# Substitutions in a minibinder against shikimate kinase

The target was shikimate kinase from Desulfovibrionaceae.

Target sequence: MSRVYLIGPRACGKTTVGRILAEKLKFKFYDSDSLIVERAGCEIAAYVESHGWSGFRDLESAVLNGLSGKSEAVISCGGGIVVREENLFILRRNYTVYLKTDVQVLADRLSVEPEHGQRPSLTGKPLVEEIQQVLDEREDLYSGCATYIVDGAAAVDEICNQILNSYKSFEQGDI

Starting binder sequence: HPPSEFHKYVTREDVRAAARRLQAAVERGGVDPGDVAEAARYLEQAQELIDSDPERANPAFFQLLAGLRKLEEQ

All structures and changes in binding described here were predicted by computation, and none was measured.

## 1. Val26→Leu and Pro59→Gln

With Val26→Leu in helix 1 and Pro59→Gln in helix 3, the binder ranked better than the starting design. Neither position made steady contact with the target before or after, so the contacts did not explain the gain. Replacing proline may have steadied helix 3, but neither substitution was tested alone. Both were carried forward into the baseline, meaning the best design so far.

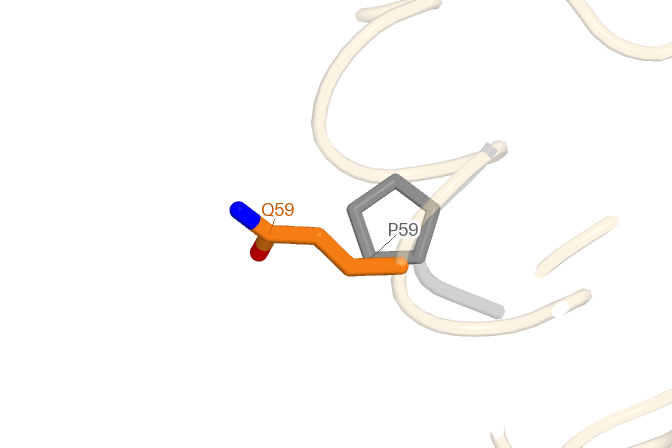
Pro59→Gln, with the old side chain gray and the new one orange; target residues, blue in the close-ups, are too distant to appear here. The close-ups each come from a single predicted structure, whose polar contacts are dashed; the text goes by what most predictions agree on, which may be fewer bonds.

## 2. Asn58→Met and Phe62→Leu

Predicted binding was weaker after Asn58→Met and Phe62→Leu in helix 3, and the baseline stood. Met58 rested against target Phe89, as Asn58 had. Phe62 had spanned target Ser61, Asn65, Glu86 and Ile90, whereas leucine kept only the last two and added Phe89. Elsewhere in the binder, Ala66 lost contact with target Glu86, Asp14 met Phe89, and Gln59 formed a hydrogen bond to Asn65. Losing the broad aromatic ring may have outweighed these additions, although methionine could share the blame.

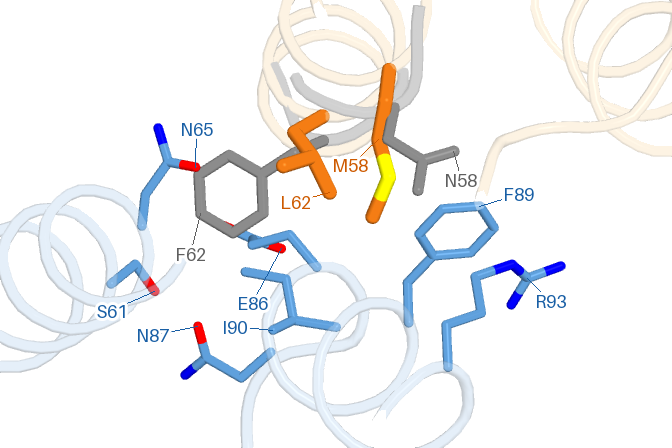
Phe62→Leu and Asn58→Met beside target Ser61, Asn65, Glu86, Phe89 and Ile90.

## 3. Lys8→Glu

The loop substitution Lys8→Glu was strongly disfavored by the calculation and was dropped. Lys8 had only grazed target Met1 and Arg93, yet the variant could not be placed reliably on the target. Such light contacts did not account for so large a loss.

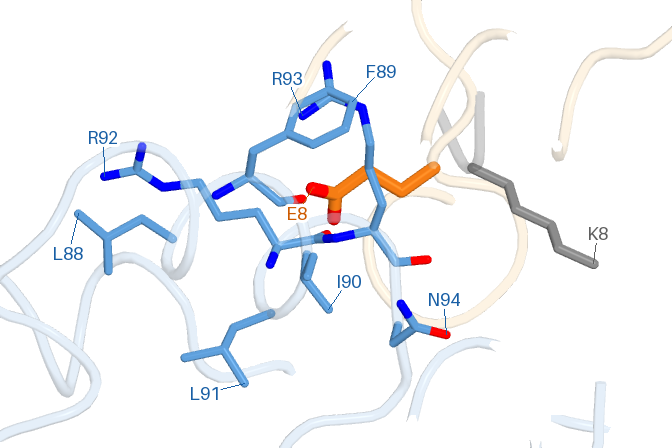
Lys8→Glu, overlaid on the baseline pose, near target Phe89, Arg92, Arg93 and Asn94.

## 4. Asp14→Glu and Arg69→Asp

Combining Asp14→Glu in helix 1 with Arg69→Asp in helix 3 gave a design that ranked far worse, and the pair was set aside. In the baseline, Asp14 formed a salt bridge with target Arg93, while Arg69 formed one with target Glu86 and lay against the like-charged Arg84. The variant had no dependable binding arrangement. Reversing the charge next to Glu86 was the more drastic chemical change, but this trial alone could not separate the two substitutions.

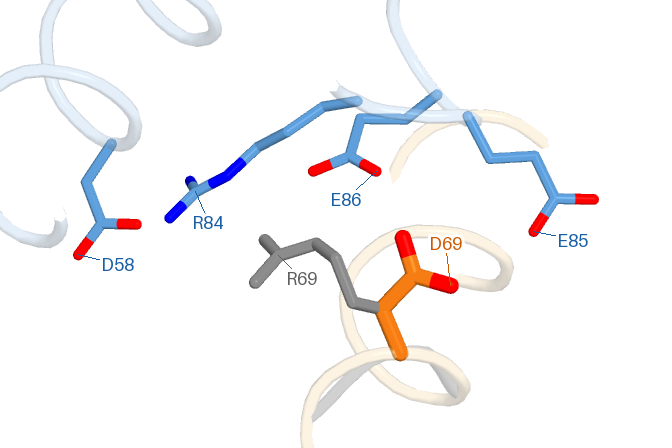
Arg69→Asp, overlaid on the baseline pose, with target Asp58, Arg84, Glu85 and Glu86.

## 5. Lys8→Val

The Lys8→Val variant was predicted to bind far worse and was not kept. Its position on the target was uncertain, and the faint contacts of lysine with target Met1 and Arg93 again offered little explanation. Since an acidic and a hydrophobic replacement both fared badly, the loop may have depended on lysine's positive charge or its conformational preferences.

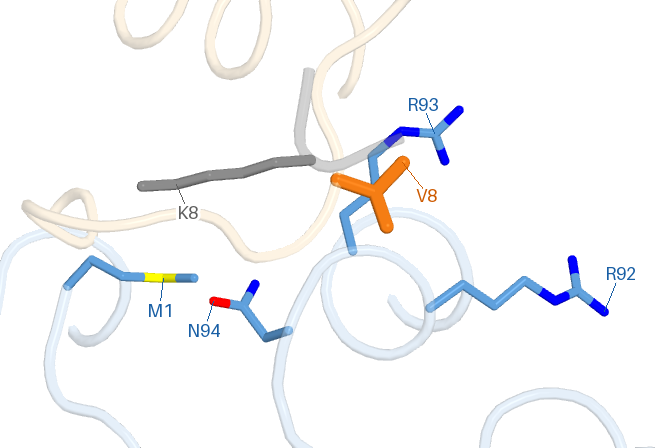
Lys8→Val, superimposed on the baseline pose, near target Met1, Arg92, Arg93 and Asn94.

## 6. Ala66→Arg

Ala66→Arg in helix 3 was computed to be highly unfavorable, so alanine stayed. Its methyl group had sat against target Glu86, while arginine merely brushed Glu86 and target Asp58. Binder Arg69 gained a salt bridge to Asp58, which did not rescue the design. The bulky guanidinium group perhaps fitted poorly here, despite having acidic neighbors.

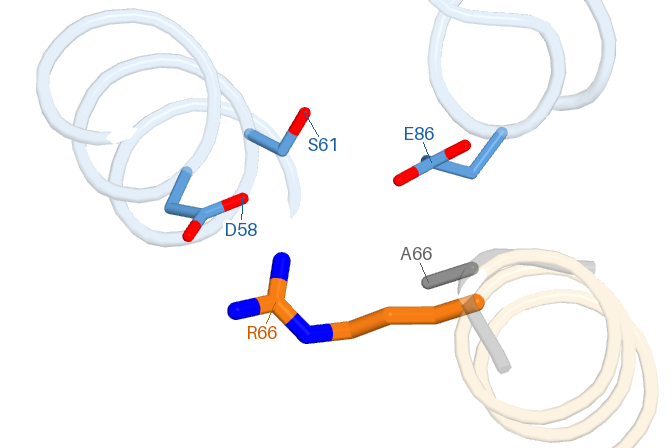
Ala66→Arg with target Asp58, Ser61 and Glu86.

## 7. Arg69→Glu

Predicted binding became much weaker with Arg69→Glu, which was discarded. Arginine had paired with target Glu86 and leaned on Arg84, and without it no reliable complex emerged. An acid might have seemed a better neighbor for Arg84, but this patch also held target Asp58, Glu85 and Glu86. The substitution probably traded a salt bridge for repulsion, consistent with trial 4.

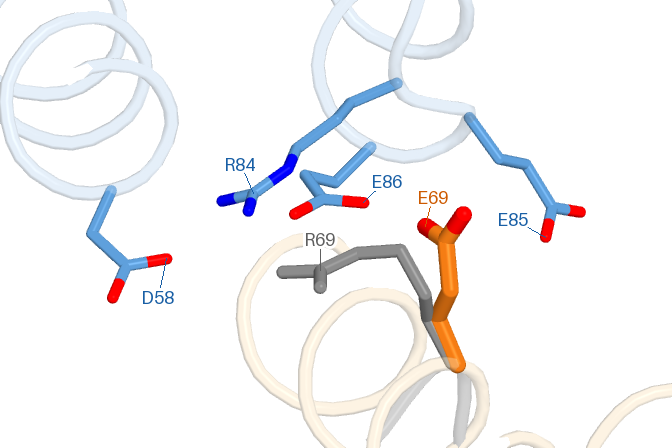
Arg69→Glu, placed on the baseline pose, among target Asp58, Arg84, Glu85 and Glu86.

## 8. Ala66→Lys

Ala66→Lys ranked about the same as the baseline, which was retained. Lysine lay against target Glu86 as alanine had, with no salt bridge appearing. Its slimmer tip may have been easier to accommodate than that of arginine, but the positive charge brought no evident benefit.

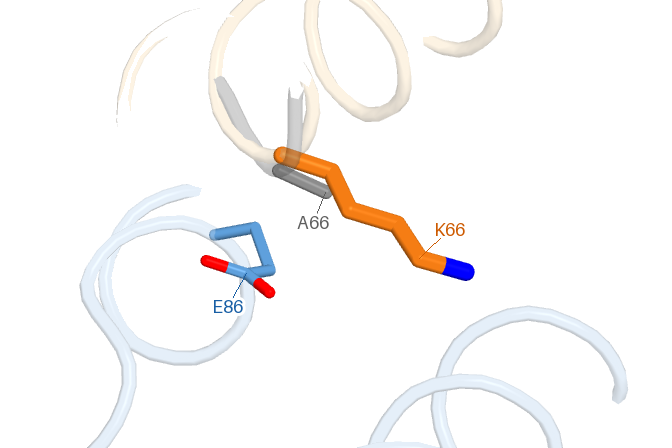
Ala66→Lys beside target Glu86.

## 9. Ala66→Thr

Ala66→Thr left predicted binding essentially unchanged and was not adopted. Threonine made only glancing contact with target Glu86, less than alanine had. A small branched side chain was apparently tolerated, with no clear advantage from the hydroxyl group.

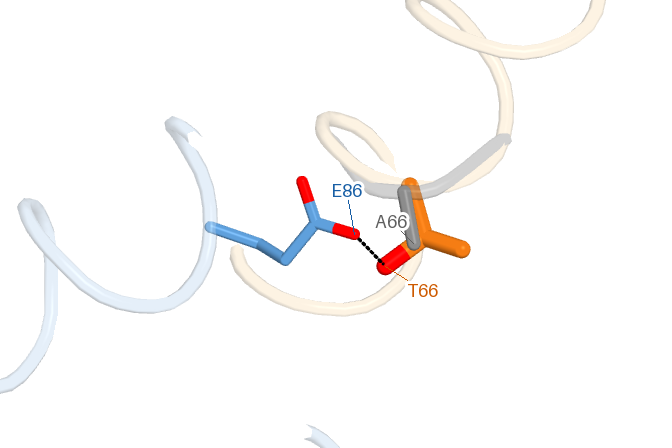
Ala66→Thr next to target Glu86.

## 10. Phe62→Tyr and Arg69→Lys

The calculation strongly disfavored Phe62→Tyr together with Arg69→Lys, and neither was kept. Phe62 had covered target Ser61, Asn65, Glu86 and Ile90, and Arg69 had bridged to Glu86, but the variant's contacts could not be assigned with confidence. Tyrosine's hydroxyl may have crowded a close-fitting site, or lysine may have lacked the reach and hydrogen-bonding geometry of arginine. Either or both could have been responsible, even though each was chemically conservative.

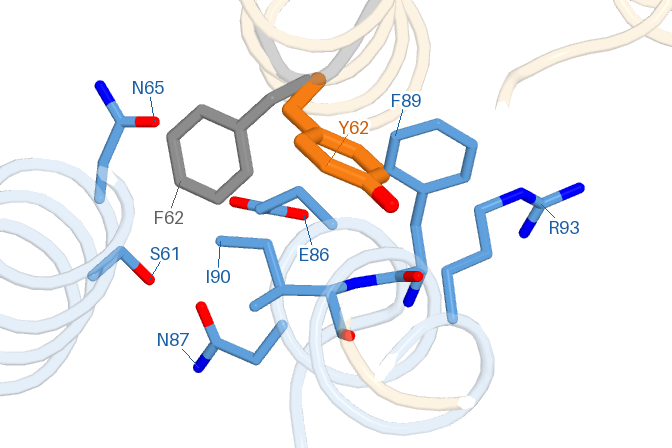
Phe62→Tyr, overlaid on the baseline pose, with target Ser61, Asn65, Glu86, Phe89 and Ile90.

## 11. Asp14→Glu

On its own, Asp14→Glu made predicted binding stronger, and it entered the baseline. Both side chains formed a salt bridge with target Arg93, so glutamate's extra methylene group may have let the same charges meet with less strain. This result also pointed to Arg69→Asp as the likely cause of the loss in trial 4, showing how a favorable substitution can be hidden by its partner.

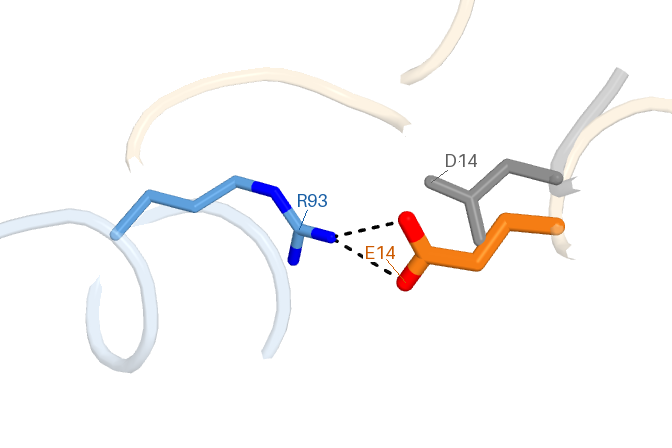
Asp14→Glu with target Arg93.

## 12. Leu65→His

With Leu65→His in helix 3, the design ranked far worse than the new baseline, so leucine remained. It had nestled against target Glu85, Glu86 and Phe89. Histidine still touched the last two and formed a hydrogen bond to Glu85. That bond presumably did not repay the cost of burying a polar ring where leucine had offered Phe89 a hydrophobic surface.

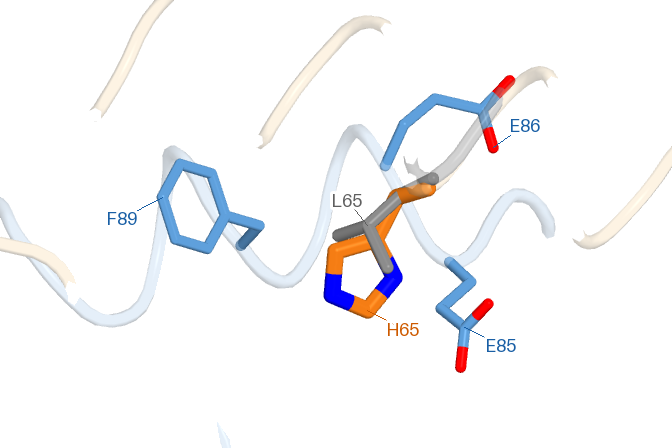
Leu65→His against target Glu85, Glu86 and Phe89.

## 13. Pro3→Tyr and Gln59→His

Pro3→Tyr in the N-terminal loop and Gln59→His in helix 3 were jointly computed to be very unfavorable, and the baseline held. Neither original residue had a persistent target contact, and the variant lacked a trustworthy placement. The contacts left the loss unexplained, and it could not be assigned to either substitution.

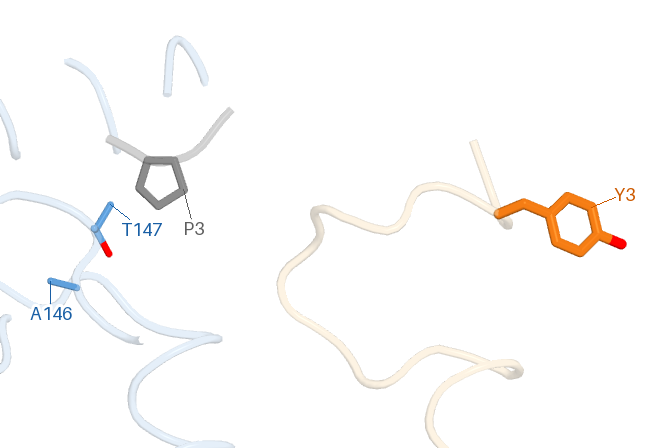
Pro3→Tyr, superimposed on the baseline pose, near target Ala146 and Thr147.

## 14. Ala66→Val

The Ala66→Val variant was predicted to bind better and became the baseline. Valine kept the contact with target Glu86, and binder Arg69 gained a salt bridge to target Asp58. That bridge had also appeared with the unfavorable Ala66→Arg, so it did not guarantee a gain. A compact hydrophobic group plausibly filled the space against Glu86 better than the smaller alanine, the similarly shaped but polar threonine, or the long lysine and arginine.

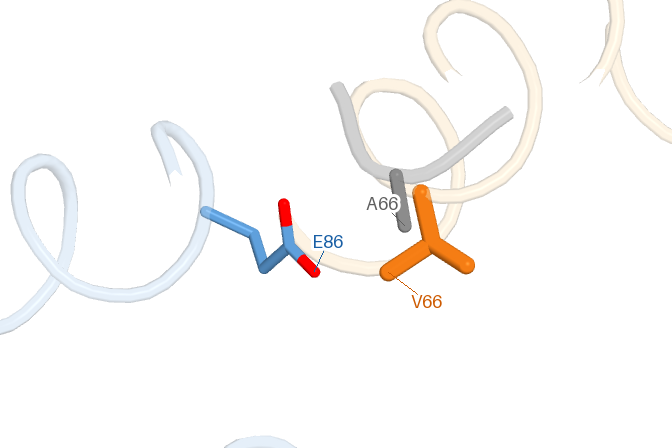
Ala66→Val beside target Glu86.

## 15. Arg21→Gly

Arg21→Gly in helix 1 weakened predicted binding and was not carried forward. Arginine had formed a salt bridge with target Glu85, whereas glycine made no lasting contact. A backbone hydrogen bond between binder His7 and target Arg93 also disappeared. These losses probably contributed, and glycine may additionally have loosened the helix.

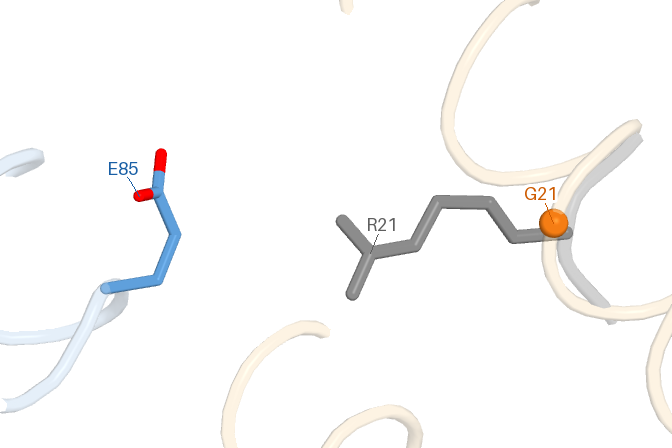
Arg21→Gly with target Glu85.

## 16. Leu65→Lys

Leu65→Lys was heavily disfavored by the calculation, leaving the baseline unchanged. Leucine had fitted against target Glu85, Glu86 and Phe89, while the lysine variant yielded no convincing complex. Taken with the histidine result, this suggested that hydrophobic packing mattered more at this position than a polar partner for the nearby glutamates.

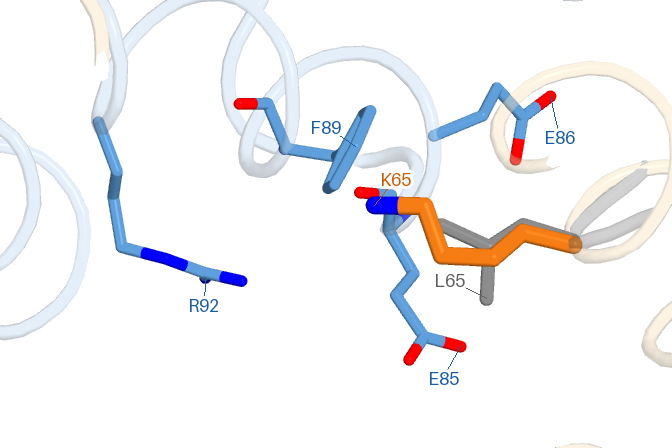
Leu65→Lys, overlaid on the baseline pose, with target Glu85, Glu86, Phe89 and Arg92.

## The final design and what the predictions favored

The best design overall came from trial 14 and carried Asp14→Glu, Val26→Leu, Pro59→Gln and Ala66→Val. It ranked far better than the start, and its interface was predicted with confidence.

Final binder sequence: HPPSEFHKYVTREEVRAAARRLQAALERGGVDPGDVAEAARYLEQAQELIDSDPERANQAFFQLLVGLRKLEEQ

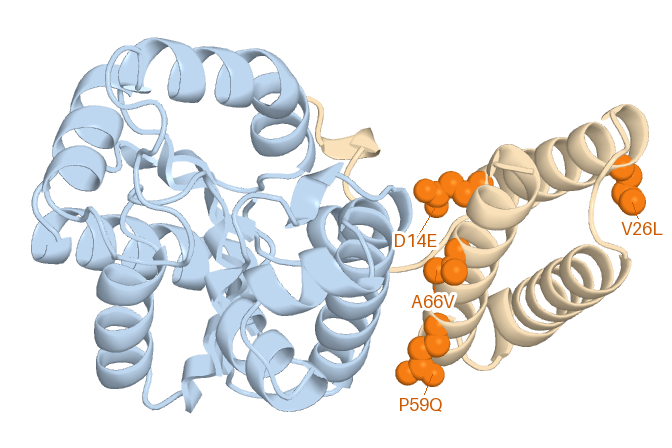
The whole final complex, with the target pale blue, the binder pale orange and the side chains that differ from the start as orange spheres.

The predictions favored a hydrophobic center on binder helix 3, facing target Glu86, Phe89 and Ile90. Leucine did best among the residues tried at position 65, and valine at 66. Phe62 supplied a broad aromatic surface, although its replacements were tested only in pairs. Binder Val10, Asn58 and Phe61 also surrounded target Phe89, while binder Phe6 lay against target Arg92, Arg93 and Phe170, though none of these four was varied alone.

Around that center, the calculation favored long, complementary charged side chains: binder Glu14 for target Arg93, Arg21 for target Glu85, and Arg69 for target Asp58 and Glu86. It also favored keeping binder Lys8 and adopting the Leu26 and Gln59 pair, despite their having little or no target contact. The binder changes to avoid, by these predictions, were an acid at 69, histidine or lysine at 65, arginine at 66, glycine at 21, glutamate or valine at 8, and Tyr3 combined with His59.